Fitting a nanobody to an LVIVD repeat-containing protein

A surface made of strands and loops poses a double chemical problem. Its nonpolar side chains need partners of matching shape, while any polar group that gets buried needs a hydrogen bond to replace those it made with water. The site studied here, on an LVIVD repeat-containing protein from Cytophagales, was such a surface, and the binder was a nanobody.

Target sequence: MMKTLPHLLLTLLILSSCMTSPDETPVNGELFQGLGYKPIYATGAELKNVNITTSEALRSPGKIYILDRYLFVNEMGKGVHIIDNSDPKNPKNLSFISILGNYDIAAKGTWLYADNATDLLVFDISNPVEPKLSKRIANAIPMHNYPPFQNVYFECVDNKKGTIVGWEKVTMAAKPNCFR

Starting nanobody: EVQLVESGGGLVEAGGSLRLSCVASGLTSSTYLLAWFRQVPGQEREFVSHILWSSNFTYYADSVKGRFTISRDNAKNAMYLQMNELKPDDTAVYYCAAMRADLSSIFDPDQYAFWGQGTQVTVSS

The structures and binding effects described here, however plausible, were computed and never measured. Residues are numbered sequentially along each chain, without an antibody numbering scheme.

At the start, the binder's CDR2 loop lay against target strand residues I64, L71, V73 and I83 and the neighboring loops, while CDR3 reached target P61, I64, Y65, I105 and A106. Each step was compared with the baseline, the best design up to that point.

Step 1 made D102T/S104M in CDR3. D102 had only brushed target I64 and Y65, and S104 had brushed target G62, K63 and I64. The binder bearing both mutations was predicted to stick far worse than the baseline. T102 rested on target Y65, and T102 and M104 formed backbone hydrogen bonds with target I66 and I64 respectively, while binder L103 lost its own bond to I64. The loop had apparently shifted, but these contacts did not explain so large a loss.

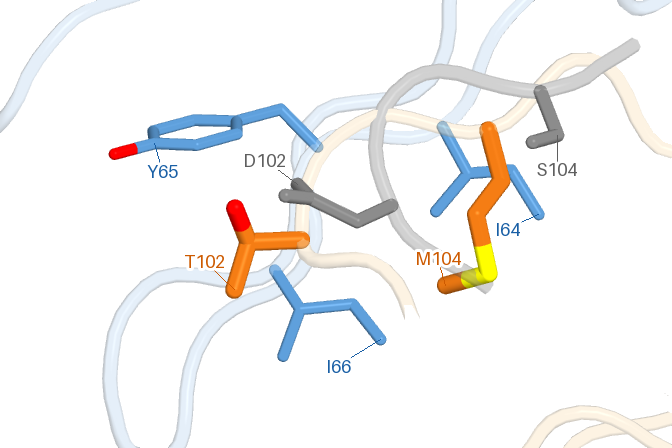
D102T/S104M near target I64, Y65 and I66, with old side chains gray, new ones orange and target residues blue. The close-ups each come from a single predicted structure, whose polar contacts are dashed; the text follows the consensus of the predictions, so the two can differ.

Step 2 made M99A, at a CDR3 residue with no lasting target contact. With it applied, predicted binding was reduced. A99 made no contact either. Binder I106 gained target P61, but binder S55 and F57 lost their packing against target P88 and P91. The methionine may have helped position the loops indirectly.

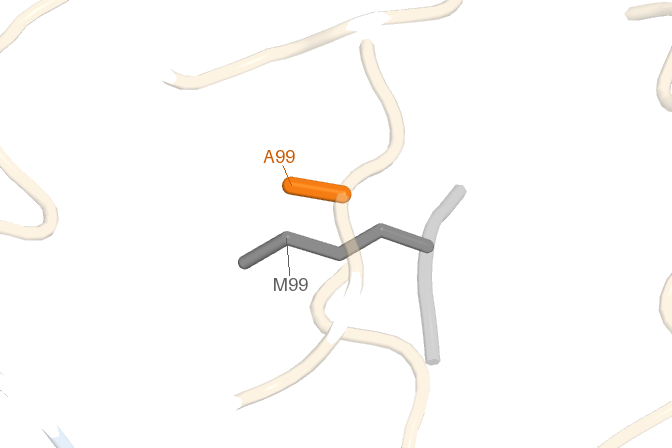
M99A, with no target residue near enough to draw.

Step 3 made Y59V/S105N. In CDR2, Y59 had lain against target L58 and P61 and hydrogen-bonded to the R59 backbone; in CDR3, S105 had grazed target G62 and K63. The variant showed a large loss of predicted affinity. No reliable complex could be modelled, and the effects of the two mutations could not be separated.

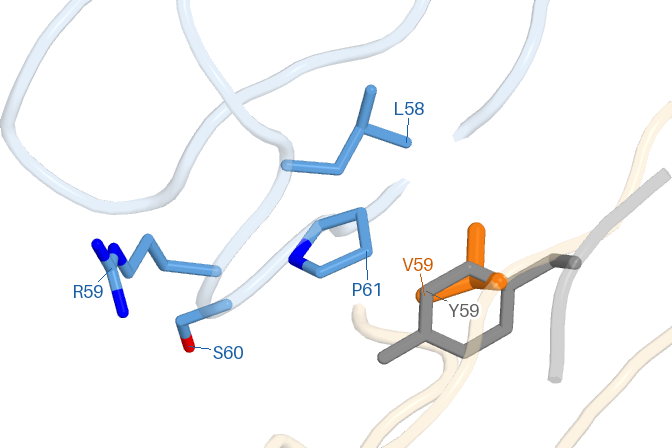
Y59V beside target L58, R59, S60 and P61.

Step 4 made D102S/F107M in CDR3, where D102 had skimmed target I64 and Y65 and F107 had rested on target P61. The pair strengthened predicted binding and became the baseline. S102 lightly touched target I64 to I66, M107 only grazed P61, and binder I106 now leaned on target I64. Removing a charge beside a nonpolar strand, or exchanging a ring for a flexible chain, may have let the loop settle.

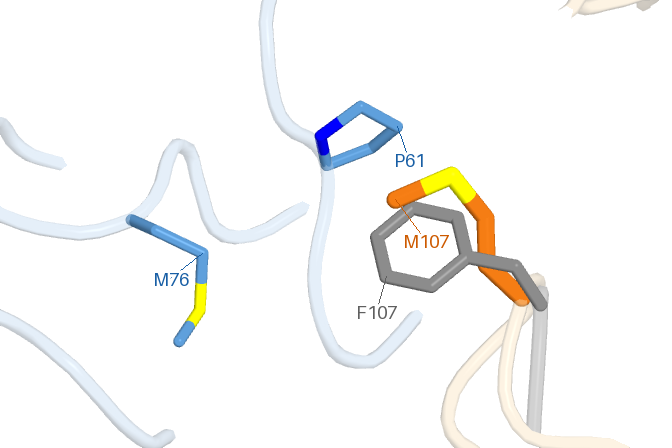
F107M with target P61 and M76.

Step 5 made S104A, at a serine whose backbone by now hydrogen-bonded to that of target I64. In this variant the modelled interaction was strengthened, and the mutation was carried forward. A104 kept the bond, although binder L103 lost contact with target A106. A backbone bond needs no side-chain hydroxyl, so alanine probably offered the same pairing at a lower cost of shedding water.

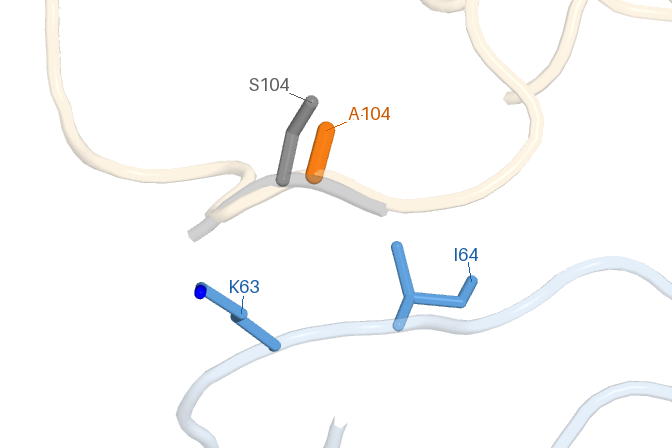
S104A beside target K63 and I64.

Step 6 made S55A/S102A. S55 in CDR2 had hydrogen-bonded to target N85 and touched P88, while S102 had come to pair with the backbone of target I66. The binder bearing these alanines was expected to hold far more weakly than the baseline. It had no convincing placement. Losing the S55 hydroxyl was a plausible cause, though neither mutation was tried alone.

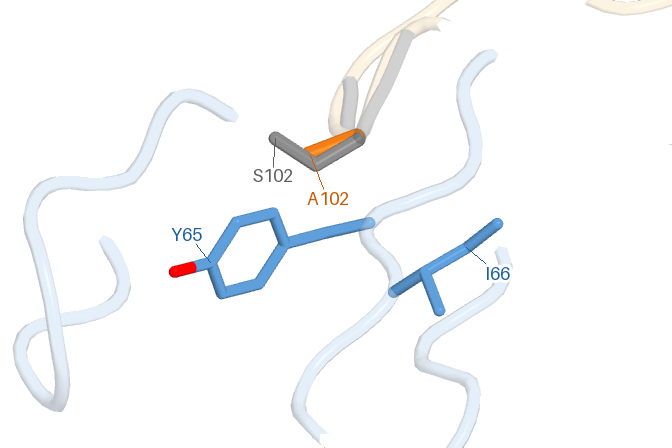
S102A beside target Y65 and I66.

Step 7 made N56D in CDR2. The asparagine had paired with the backbone of target P88, lain against K89 and hydrogen-bonded to the K89 backbone. With N56D applied, predicted binding was roughly maintained, and the baseline stood. D56 kept the P88 bond and the packing but lost the bond to K89. Attraction between the carboxylate and that lysine may have compensated.

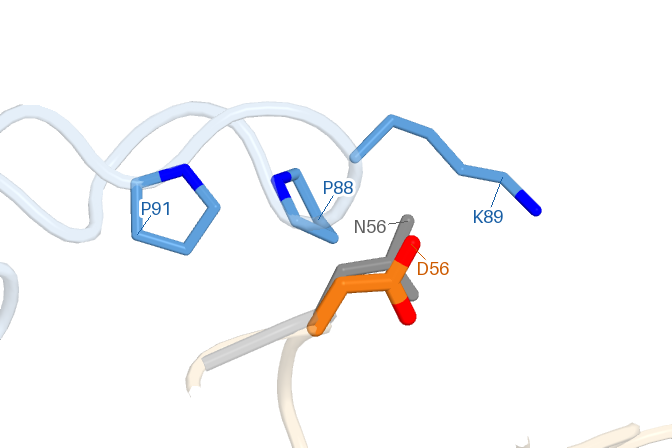
N56D with target P88, K89 and P91.

Step 8 made L52F/L103E. L52 in CDR2 had touched target L71, and L103 in CDR3 had nestled against target K63, Y65 and I105. Predicted affinity fell steeply. With no dependable structure the cause stayed uncertain: phenylalanine may have crowded the interface, or glutamate may have put a charge in largely nonpolar surroundings.

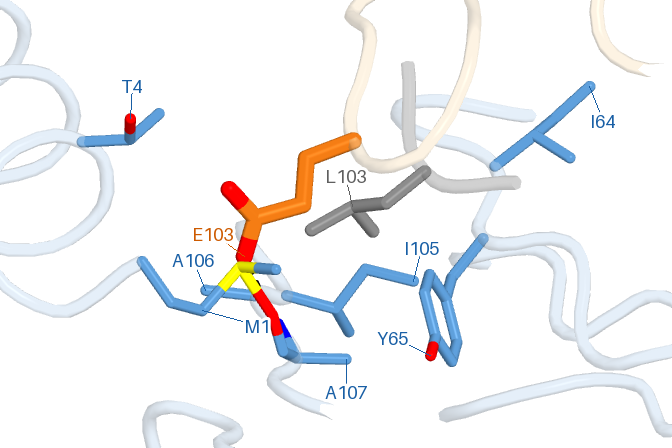
L103E among target residues including I64, Y65, I105 and A106.

Step 9 made S55Y/N56W, at the CDR2 residues that had held target N85, P88 and K89. The pair greatly weakened computed binding. No clear binding mode emerged. Two large rings probably could not fit where small polar residues had approached the target loop closely.

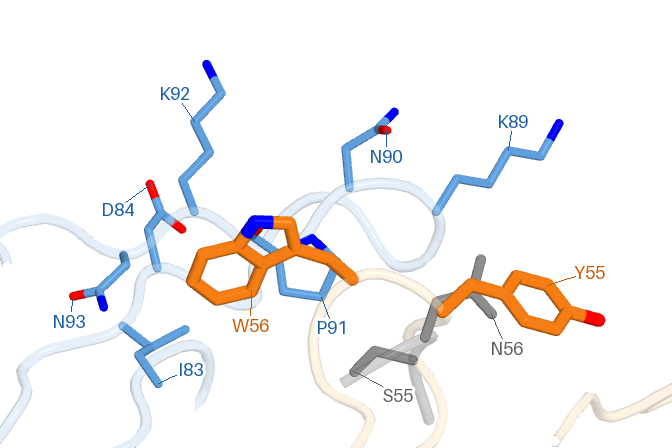
S55Y/N56W laid onto the earlier design's pose, near target I83, D84 and K89 to N93.

Step 10 made F57M/Y59V in CDR2. F57 had sat among target L58, I64, L71, I83 and P91, with Y59 alongside at target L58, R59 and P61. In this variant the predicted interaction was much weakened. The binder could not be placed reliably. Methionine may have filled the ring's space poorly, but Y59V, also present in step 3, could equally have been responsible.

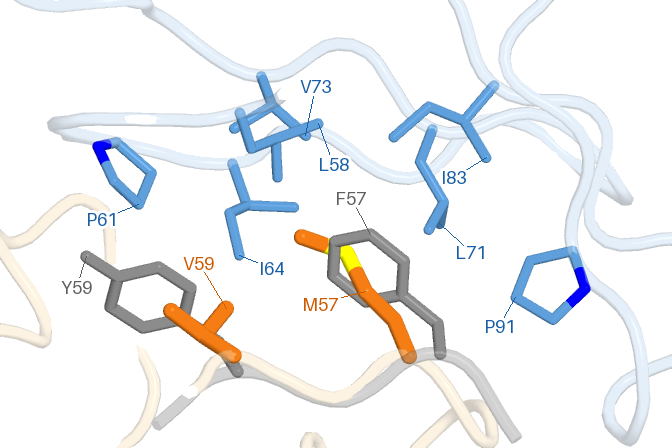
F57M/Y59V with target L58, P61, I64, L71, V73, I83 and P91.

Step 11 made Y59D, replacing the tyrosine that touched target L58 and P61 and bonded to the R59 backbone. The binder bearing it was predicted to stick about as well as the baseline, which was retained. D59 kept only the L58 contact. Elsewhere, binder K65 gained a hydrogen bond to the target L58 backbone and binder F57 reached target V73, while binder R72 and S102 lost their bonds to target P88 and I66. Gains and losses seemingly cancelled.

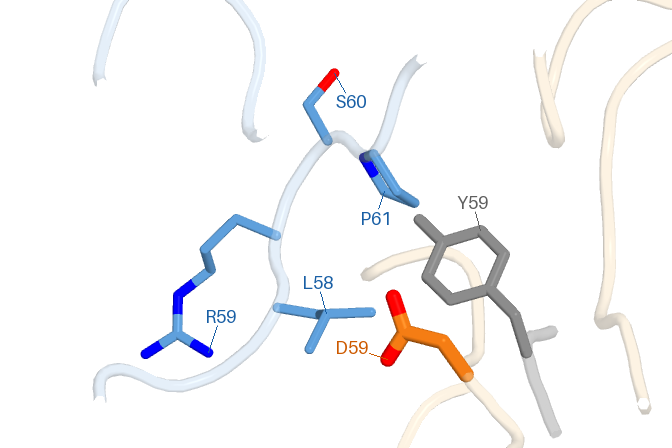
Y59D beside target L58, R59, S60 and P61.

Step 12 made F57S/I106T. F57 had occupied the target's nonpolar cluster around L71 and I83, and I106 had leaned on target I64. With both applied, predicted binding was sharply reduced. No trustworthy complex resulted. Both mutations put a smaller, hydroxyl-bearing residue in place of a hydrophobic one, which probably sacrificed buried nonpolar surface.

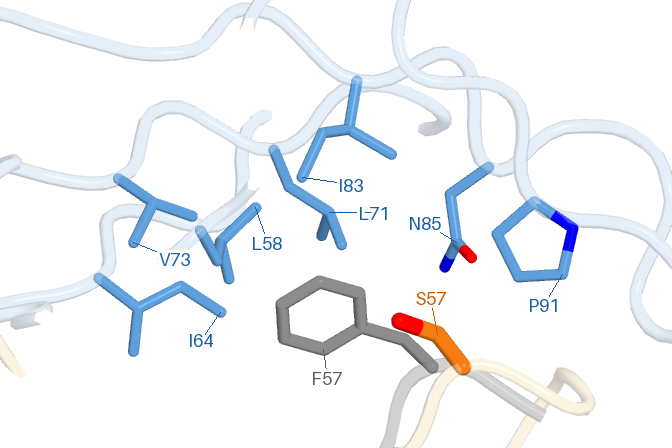
F57S laid onto the earlier design's pose, among target L58, I64, L71, V73, I83, N85 and P91.

Step 13 made Y59W, again at the tyrosine facing target L58, R59 and P61. Predicted affinity was about level, so the baseline stayed. W59 lay against all of these but lacked the hydrogen bond; binder L103 regained target A106, and binder M107 lost target P61. Since aspartate and tryptophan were both tolerated, the tyrosine's bond appeared dispensable.

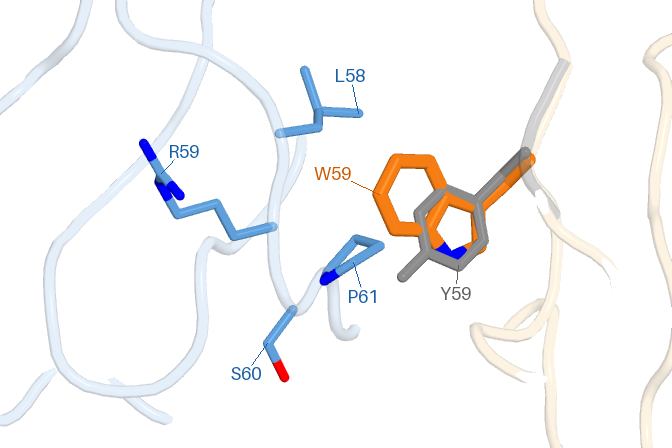
Y59W beside target L58, R59, S60 and P61.

Step 14 made M99A/S105W in CDR3. M99 had no stable contact, and S105 had scarcely reached target G62 and K63. The pair strengthened predicted binding and became the baseline. A99 still made no contact, but W105 spread over target G62, K63, M76 and D104. Binder I106 gained a backbone bond with target G62, binder L52 and F57 picked up target I64 and V73, and binder L103 lost target I105. The broad indole plausibly covered surface that serine could not reach. M99A alone had been unfavorable on an earlier baseline, which supported that reading, although S105W was never isolated.

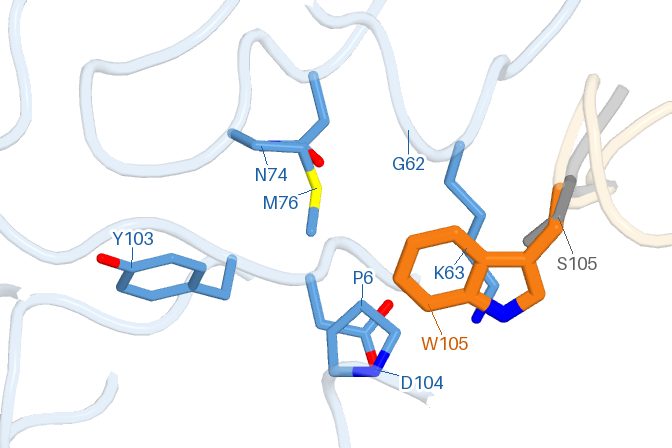
S105W among target residues including G62, K63, N74, M76, Y103 and D104.

Step 15 made F57Q, at the ring that contacted target L58, I64, L71, V73, I83 and P91. In this variant the modelled interaction was greatly weakened. Q57 touched only target A57 and L58, and binder S55 and R72 lost their contacts with target P88. A polar amide apparently could not replace the ring in that hydrophobic pocket, consistent with steps 10 and 12.

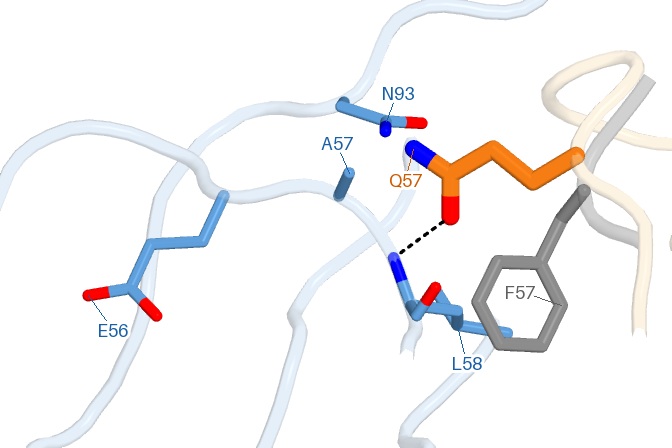
F57Q, with the old binder laid onto the new pose, near target E56, A57, L58 and N93.

The best design came from step 14 and carried M99A/D102S/S104A/S105W/F107M, all in CDR3. It was predicted to bind far better than the starting nanobody, and its interface was modelled with confidence.

Final nanobody: EVQLVESGGGLVEAGGSLRLSCVASGLTSSTYLLAWFRQVPGQEREFVSHILWSSNFTYYADSVKGRFTISRDNAKNAMYLQMNELKPDDTAVYYCAAARASLAWIMDPDQYAFWGQGTQVTVSS

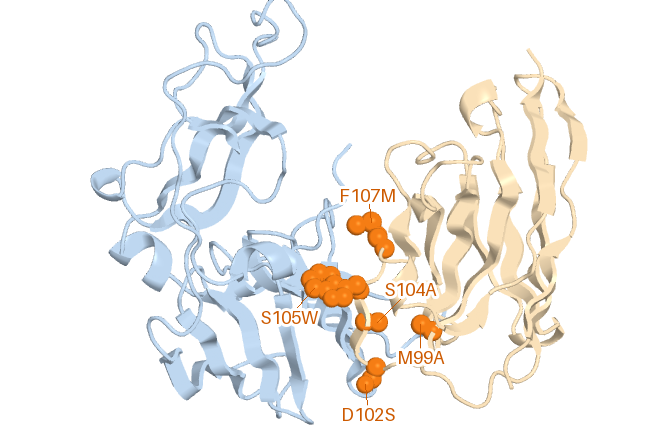
The final complex, with the target pale blue, the binder pale orange and side chains that differ from the start as orange spheres.

Overall, the predictions favored a hydrophobic anchor in CDR2 combined with backbone pairing in CDR3. The anchor was binder F57, seated among target L58, I64, L71, V73, I83 and P91, with binder L52 beside it. Small polar residues at binder 55 and 56 suited the target loop from N85 to K89, while position 59 accepted tyrosine, aspartate or tryptophan.

In CDR3, the backbones of binder 102, 104 and 106 paired with target I66, I64 and G62. The favored design had small, uncharged side chains at 102 and 104, aliphatic ones at 103 and 106, and tryptophan at 105. The clearest thing to avoid was a polar residue at 57. On the weaker evidence of paired mutations, the predictions also disfavored bulky rings at 52, 55 and 56, loss of the hydroxyl at 55, valine at 59, a negative charge at 103 and a long side chain at 104.